# Reviewing a minibinder against a Bet v I/major latex protein domain

A lysine stands out from a helix of the target, with hydrophobic side chains on one side and glutamates on the other. It marks the binding site examined here, on a Bet v I/Major latex protein domain-containing protein from Euphorbiaceae. Every structure and effect on binding described here comes from computation, with none measured.

Target sequence: MGFATYDMEISSPVPAAELFRAIVVDAETFLPKIFPQVIASHVTIEGDGGPGTIKQINSSDGKYVKERTDAIDREKFMYAYTAIEGEVLANTFEKISYEFSFGASPDGGSICKSSTKYYSISDTEIKKEEIEARKQNALAMFKVIEEYLLENPDAIN

Starting minibinder, 67 residues: MSKREAARYVLIYFVAAELLKLGNFDDYDFIRELAKEYVEEEGLDEITEEDVEKVVKIIMRMFERNR

Modelled complex:
Amino acid sequence: MGFATYDMEISSPVPAAELFRAIVVDAETFLPKIFPQVIASHVTIEGDGGPGTIKQINSSDGKYVKERTDAIDREKFMYAYTAIEGEVLANTFEKISYEFSFGASPDGGSICKSSTKYYSISDTEIKKEEIEARKQNALAMFKVIEEYLLENPDAIN
Amino acid sequence: MSKREAARYVLIYFVAAELLKLGNFDDYDFIRELAKEYVEEEGLDEITEEDVEKVVKIIMRMFERNR
Repeated sequence: MGFATYDMEISSPVPAAELFRAIVVDAETFLPKIFPQVIASHVTIEGDGGPGTIKQINSSDGKYVKERTDAIDREKFMYAYTAIEGEVLANTFEKISYEFSFGASPDGGSICKSSTKYYSISDTEIKKEEIEARKQNALAMFKVIEEYLLENPDAIN
Repeated sequence: MSKREAARYVLIYFVAAELLKLGNFDDYDFIRELAKEYVEEEGLDEITEEDVEKVVKIIMRMFERNR
């Protein structure tokens, strides 16, 4: 089984702990709150939140994604998960594995490092344009979360 | 959070994602017209013209460091 890996690094004025709490710890309540036209619900359907947990993200248009938690490290602000089912796989990918962490930056903000592995079905070639579009959507989502936290410093606390 | 406030964040998301594809963050009038198109396409009825202007300014600020 072959895969392609794509890495990204983004700096933010938001502290690492706040980003981790919003995107990982409180994701089930936070993300549907700020993206109600996109995310209808974000729920745990199996597991206790540790590795092996299955979460389901239901889109407002009726589509869904099932994600398996692969790793979580609350001290290093790291989270890894795999999309195992849903429209995100686009009949192109068998699964997509995501890993990201937030480190402190010297100016009080954070640096987000992410690595994404796209596992293609069979010999299906992975199109660069599709990967780039996915990266741009993820970056846009990150920027909205960042803006919300900056405008609402007590939102996550 | 109000429905109007949530609609503004959703509008920011759609516009920012499209601008990242196009690589164009410094054309105020273009961004404003794109935002108006998304208001209509996504049925964001609570968004006013004032909201659109605010959204455009936020987007341009978001990406200012990348110019």

That lysine is target Lys143. The binder's third helix lies against it and target Glu147, while its first helix runs from the target loop around Pro36 to Gln136. All substitutions are in the binder, and each mutant is compared with the parent sequence, meaning the best design so far.

## 1. Phe14His, Lys21Gln and Arg61Val

With Phe14His, Lys21Gln and Arg61Val, the mutant comes out far behind in the prediction. Val61 cannot keep the arginine's salt bridge to target Glu147, and His14 loses a marginal contact with target Val38. Gln21 still rests on target Gln136. The missing charge pair is a plausible cause, though no substitution is isolated.

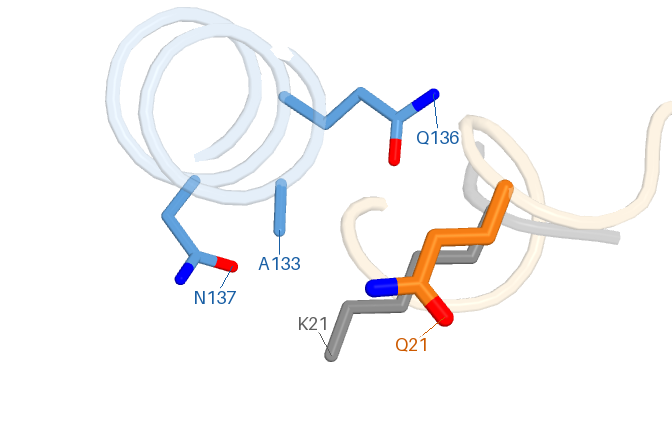
Lys21Gln near target Ala133, Gln136 and Asn137, with the old side chain gray, the new one orange and target residues blue. The close-ups each come from a single predicted structure, whose polar contacts are dashed; some don't hold up in repeat predictions, and the text doesn't count them.

## 2. Leu20Tyr

Leu20Tyr leaves the modelled interaction about level. The first-helix ring keeps leucine's contacts with target Gln136, Leu139 and Ala140 and reaches Lys143, but a backbone hydrogen bond to Gln136 goes. Binder Phe63 also leaves that lysine, so gains and losses may cancel.

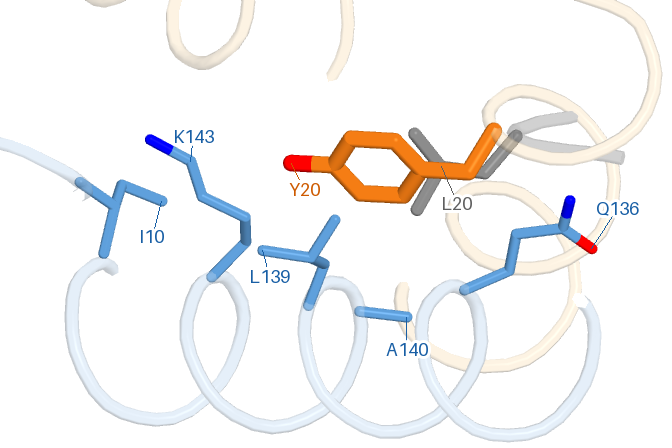
Leu20Tyr with target Ile10, Gln136, Leu139, Ala140 and Lys143.

## 3. Glu5Lys

Glu5Lys makes little difference to the prediction. Either side chain only grazes target Asn152, which probably explains why a charge reversal is tolerated this early in the first helix.

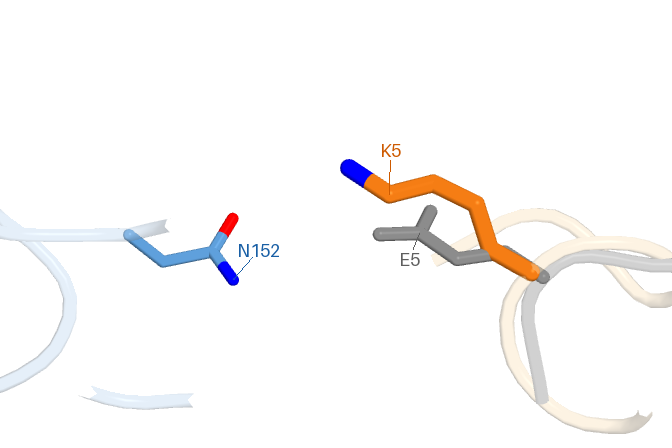
Glu5Lys beside target Asn152.

## 4. Ile58Met and Phe63Met

Ile58Met and Phe63Met, both in the third helix, make the modelled interaction weaker. Met58 stays against target Glu147, but Met63 gives up the ring's contact with target Lys143. A flat ring may cover the lysine's hydrocarbon stem better than flexible methionine, although either substitution could be responsible.

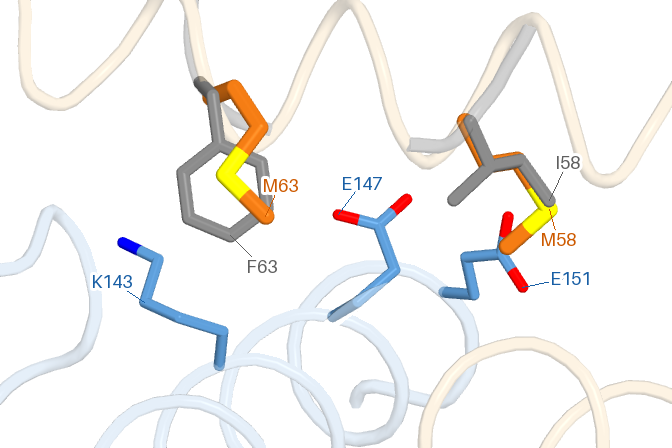
Ile58Met and Phe63Met with target Lys143, Glu147 and Glu151.

## 5. Val10Tyr

Val10Tyr comes out ahead in the prediction. Valine lies against target Phe35 and Gln37, whereas tyrosine covers Gln37 and Val38. The broader side chain seems to suit this loop, even though binder Tyr13 loses touch with target Phe35. This mutant becomes the parent sequence.

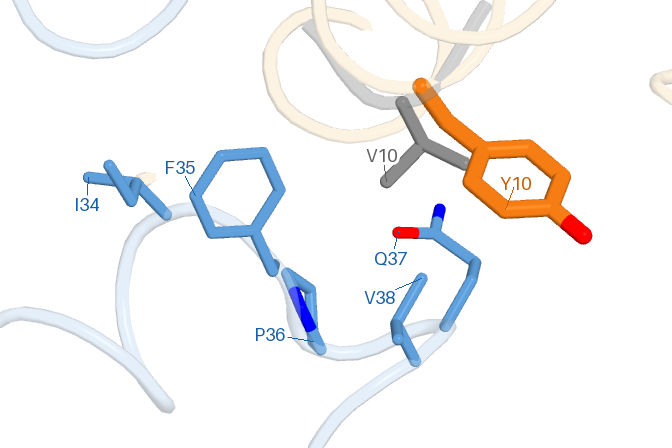
Val10Tyr against target Ile34, Phe35, Pro36, Gln37 and Val38.

## 6. Ala6Gln and Leu20Glu

When Ala6Gln joins Leu20Glu, the modelled interaction gets much weaker. Gln6 keeps the contact with target Pro36. Glu20 forms a salt bridge with target Lys143 but leaves Ala140, and binder Met62 loses its backbone hydrogen bond to the lysine. Placing a carboxylate against target Leu139 may cost more here than the charge pair returns.

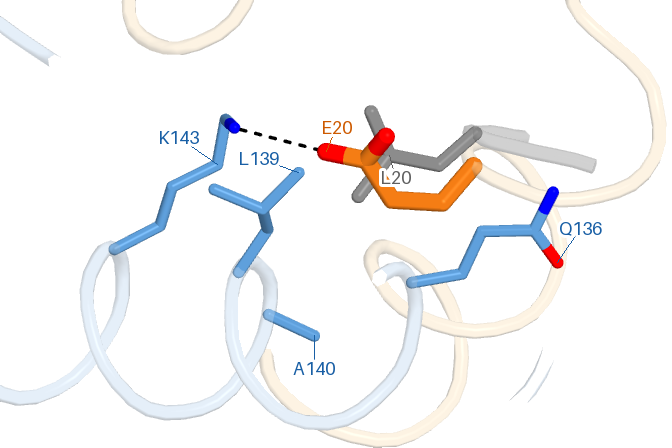
Leu20Glu with target Gln136, Leu139, Ala140 and Lys143.

## 7. Ala6Leu, Tyr13His and Met62Tyr

Ala6Leu, Tyr13His and Met62Tyr put the mutant far behind in the prediction, with no reliable placement on the target. In the parent sequence, Ala6 meets target Pro36, Tyr13 covers target Ala140 and Met141, and Met62 lies along target Lys143 and Glu147. Crowding at 6 or 62, or a more polar ring at 13, could each be the cause.

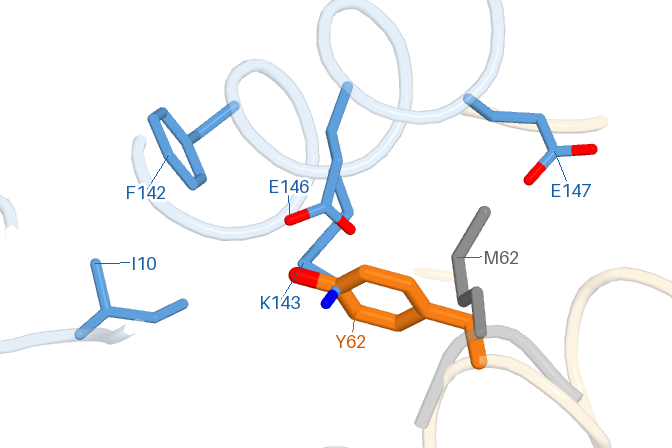
Met62Tyr, overlaid on the parent pose, with target Ile10, Phe142, Lys143, Glu146 and Glu147.

## 8. Met1Leu and Ala16Val

Met1Leu with Ala16Val leaves predicted binding essentially unchanged. At the chain's start, leucine takes over methionine's contacts with target Lys33, Ile34 and Tyr148. Val16 sits more fully on target Ala140 than alanine does, but the extra hydrophobic contact brings no evident net benefit.

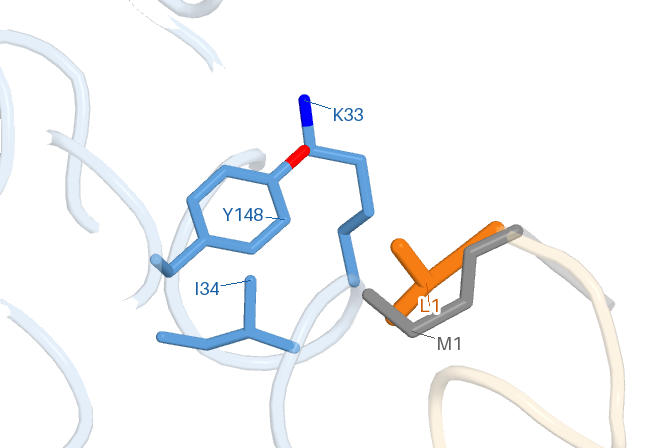
Met1Leu among target Lys33, Ile34 and Tyr148.

## 9. Ala6Gln

Ala6Gln alone holds level in the prediction. Glutamine rests on target Pro36 just as alanine does. This points to Leu20Glu as the source of the loss in mutant 6.

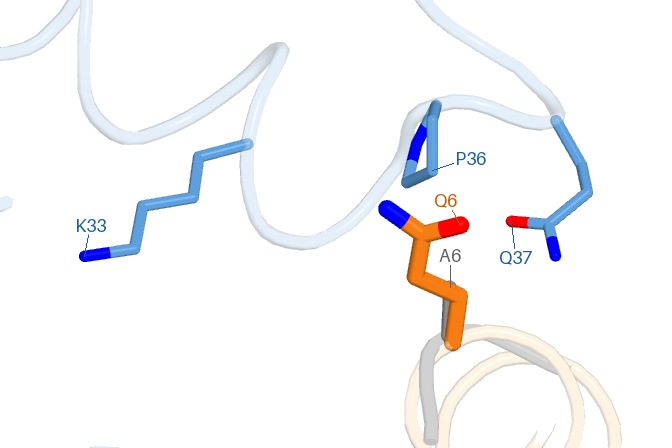
Ala6Gln near target Lys33, Pro36 and Gln37.

## 10. Ala6Gln, Leu20Glu and Asn66His

Combining Ala6Gln, Leu20Glu and Asn66His makes the modelled interaction stronger. Gln6 again meets target Pro36, and Glu20 again pairs with target Lys143. At the end of the third helix, Asn66 hydrogen-bonds to target Ser11 and Lys143. His66 keeps the bond to the Ser11 backbone, sets its ring against target Ile10, Lys143 and Glu146, and hydrogen-bonds to that glutamate.

Only Asn66His separates this design from mutant 6, so it accounts for the reversal in this background. A ring that both packs and hydrogen-bonds appears well suited to the junction of the target's strand and helix. All three substitutions carry forward.

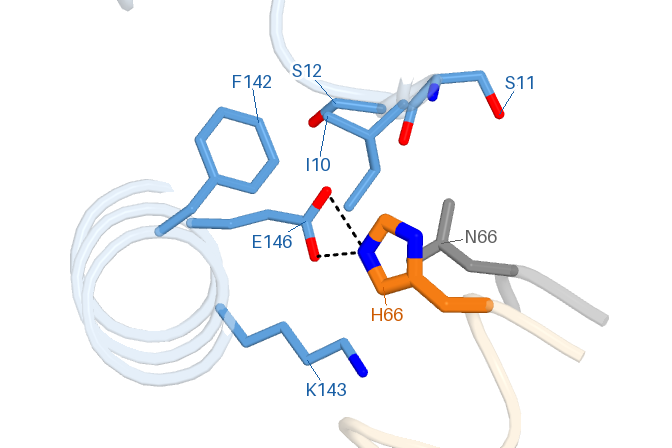
Asn66His with target Ile10, Ser11, Ser12, Phe142, Lys143 and Glu146.

## 11. Gln6His and Arg65Met

Gln6His and Arg65Met leave the modelled interaction far weaker, and the binder's position becomes uncertain. In the parent sequence, Arg65 lies against target Pro13 and Leu150 and forms salt bridges with Glu146 and Glu147. Methionine cannot supply that charge, a likely explanation, although histidine beside target Pro36 may contribute.

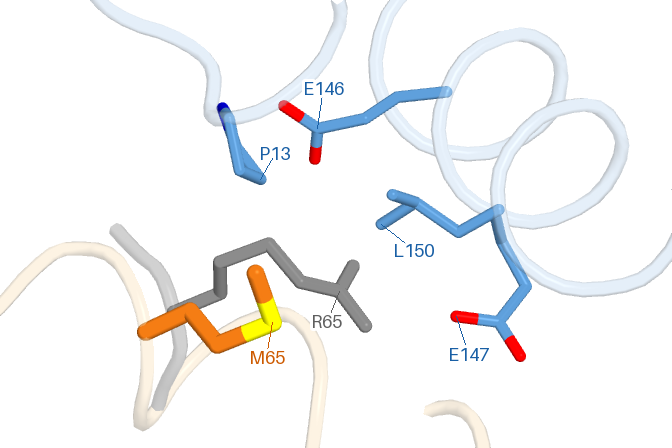
Arg65Met, overlaid on the parent pose, with target Pro13, Glu146, Glu147 and Leu150.

## 12. Met1Leu, Ile58Thr and Met62Ile

Met1Leu, Ile58Thr and Met62Ile come out about even in the prediction. Leu1 loses target Lys33 and Ile62 loses target Val144, while Thr58 stays on target Glu147. Binder Arg8 and Tyr9 gain polar contacts with target Glu151, perhaps offsetting the reduced packing.

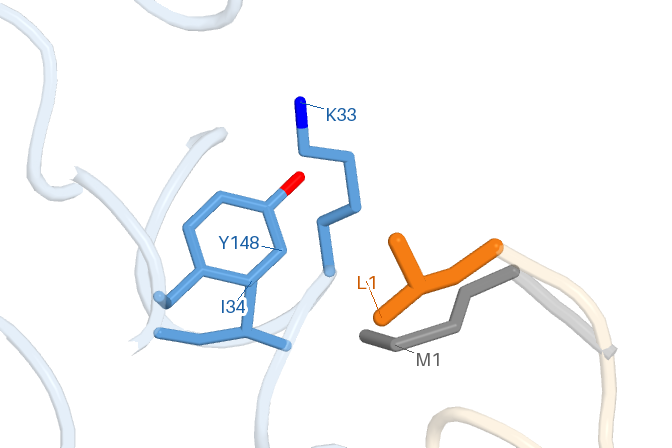
Met1Leu beside target Lys33, Ile34 and Tyr148.

## 13. Gln6Val and Phe14Arg

Gln6Val with Phe14Arg moves ahead in the prediction. Valine keeps the contact with target Pro36, a reasonable nonpolar match, while Arg14 has no lasting partner where phenylalanine brushed target Val38. Binder Tyr9 trades packing on target Val144 for a hydrogen bond to Glu151. These contacts do not clearly explain the gain. Both substitutions enter the parent sequence.

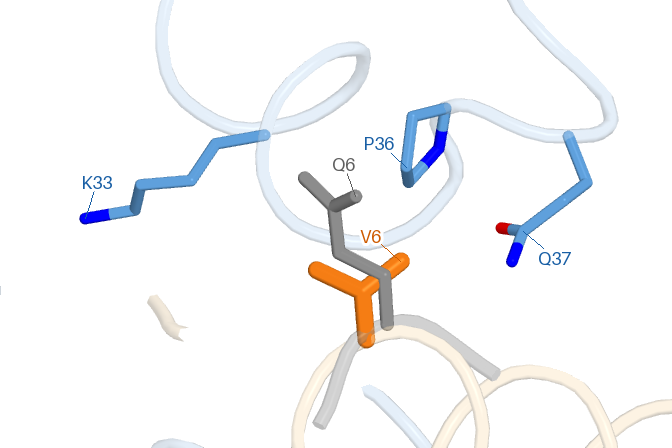
Gln6Val near target Lys33, Pro36 and Gln37.

## 14. Val6Gln, Ala16Val and Met62Ile

After Val6Gln, Ala16Val and Met62Ile, the modelled interaction stays much the same. Gln6 adds a hydrogen bond to the backbone of target Lys33, and Val16 keeps alanine's contact with target Ala140. Ile62 again misses target Val144 but retains Lys143 and Glu147, which may be the more important partners.

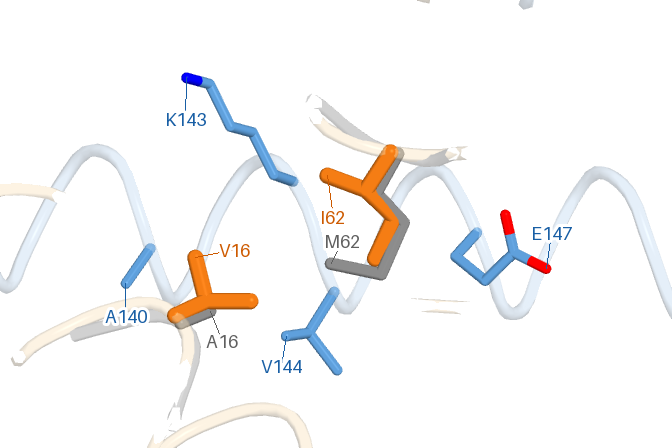
Met62Ile and Ala16Val with target Ala140, Lys143, Val144 and Glu147.

## 15. Ala17Tyr, Glu42Tyr and Ile58Thr

Ala17Tyr, Glu42Tyr and Ile58Thr give a stronger modelled interaction. Tyr17 lies against target Gln136 and Asn137, which alanine scarcely reaches. Position 42, in the second helix, stays clear of the target, and Thr58 keeps the contact with target Glu147. Elsewhere, binder Arg8 pairs with target Glu151, Tyr9 bonds to target Asn152, and Tyr13 to target Asn137. Ring packing on the two amides is a plausible benefit, but it is not isolated. This mutant is the new parent sequence.

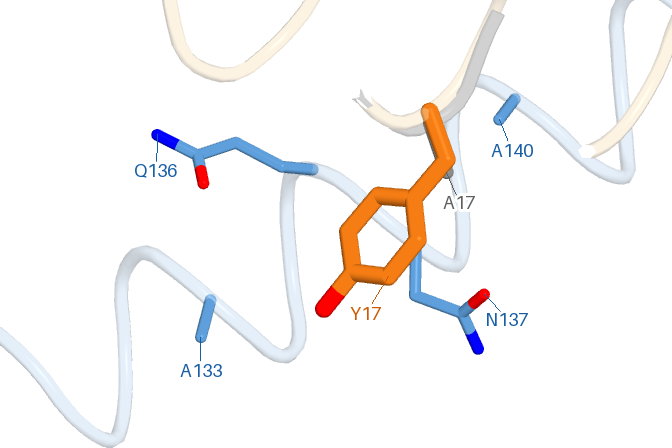
Ala17Tyr with target Ala133, Gln136, Asn137 and Ala140.

## 16. Tyr10Arg and Glu20Arg

With Tyr10Arg and Glu20Arg, the mutant falls far behind in the prediction and has no dependable bound arrangement. One substitution removes the ring from target Gln37, and the other replaces the acidic partner of target Lys143 with a like charge. Lost packing and repulsion could both contribute.

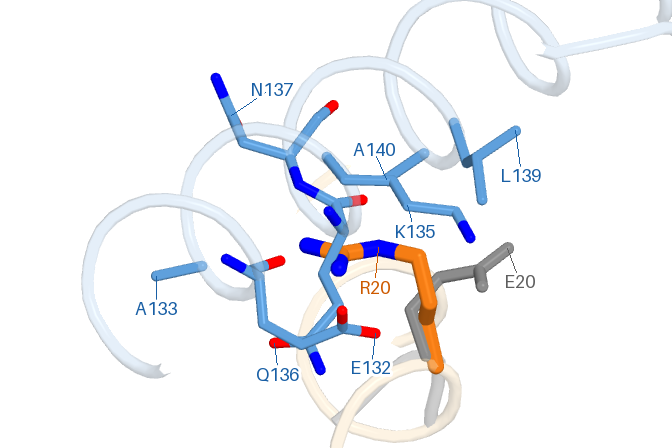
Glu20Arg, overlaid on the parent pose, near target Lys135, Gln136, Asn137, Leu139 and Ala140.

## 17. Arg8Trp

Arg8Trp makes the modelled interaction much weaker. The salt bridge to target Glu151 disappears, and tryptophan finds no stable contact. Binder Tyr9 also loses its hydrogen bonds to target Glu151 and Asn152, and binder Met1 leaves target Lys33. The arginine seems to help secure this end of the first helix.

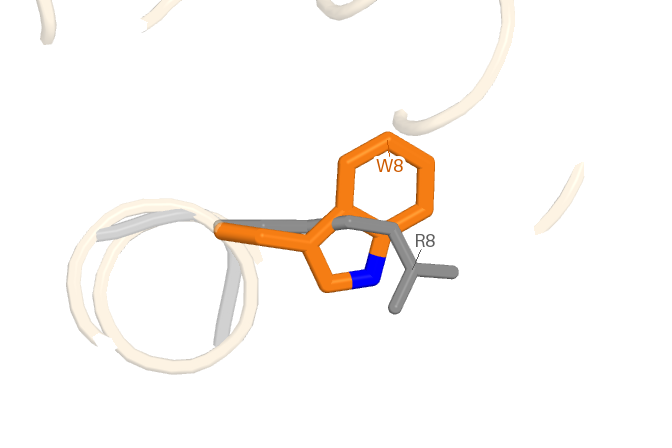
Arg8Trp, with the parent binder overlaid on the mutant's pose and no target residue close enough to draw.

## 18. Tyr13Phe

Tyr13Phe barely shifts the prediction. Phenylalanine preserves the packing against target Phe35, Val38, Ala140, Met141 and Val144, losing only the hydrogen bond to Asn137. The ring appears to matter more than the hydroxyl in this hydrophobic patch.

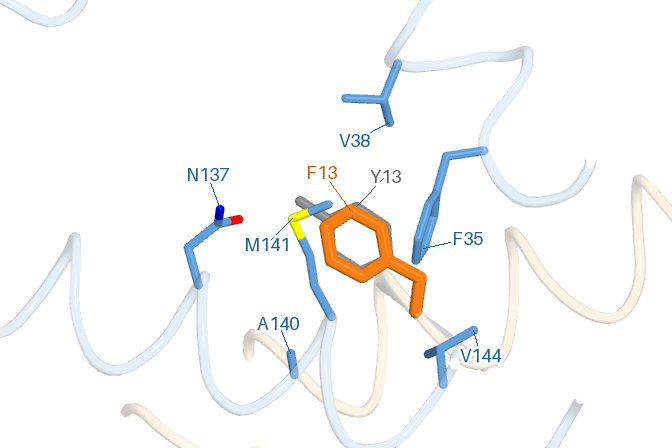
Tyr13Phe among target Phe35, Val38, Asn137, Ala140, Met141 and Val144.

## 19. Lys21Arg

Lys21Arg comes out neither ahead nor behind in the prediction. Both long, basic side chains rest on target Gln136, and arginine adds no new partner.

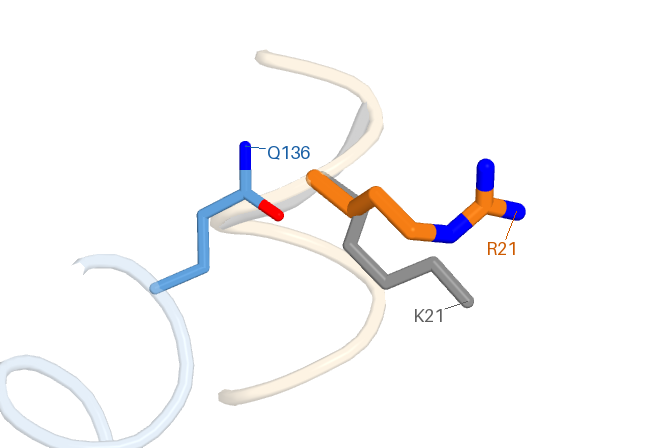
Lys21Arg beside target Gln136.

## The resulting design

Mutant 15 is the best overall, far ahead of the starting design in the prediction and with a confidently modelled interface. It carries Ala6Val, Val10Tyr, Phe14Arg, Ala17Tyr, Leu20Glu, Glu42Tyr, Ile58Thr and Asn66His.

Final sequence: MSKREVARYYLIYRVAYELEKLGNFDDYDFIRELAKEYVEEYGLDEITEEDVEKVVKTIMRMFERHR

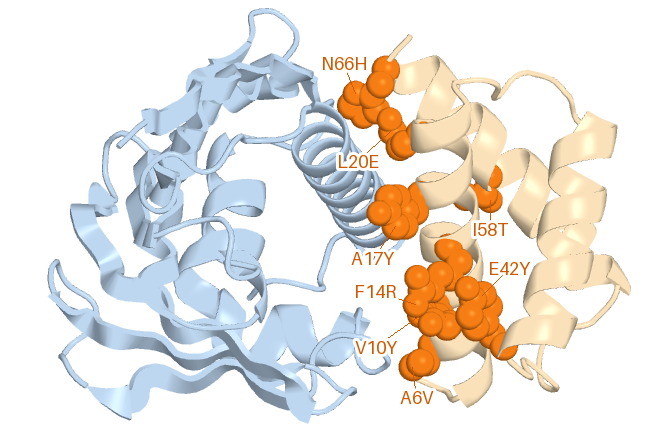
The final complex, with the target pale blue, the binder pale orange and side chains that differ from the start as orange spheres.

## What the predictions favor

Along the first helix, the predictions favor aromatic cover: tyrosine at 10 against the target's Gln37 loop, tyrosine or phenylalanine at 13 in the hydrophobic patch, and possibly tyrosine at 17 over target Gln136 and Asn137. Arg8 and Tyr9 supply polar partners for target Glu151.

Around target Lys143, they favor histidine at 66, with methionine or isoleucine at 62 and, less certainly, phenylalanine at 63. Glutamate at 20 is favored only in the company of His66. Arginine at 65 suits target Glu146 and Glu147, though its role is not tested alone. Positions 1, 5, 16, 21 and 58 accept some variation, and position 6 accepts alanine, glutamine or valine.

The clearest things to avoid are tryptophan in place of Arg8 and glutamate at 20 without His66. Combined substitutions also warn against removing arginines that face the target's glutamates, putting a positive charge opposite target Lys143, or replacing the rings at 10 and 13 with more polar side chains.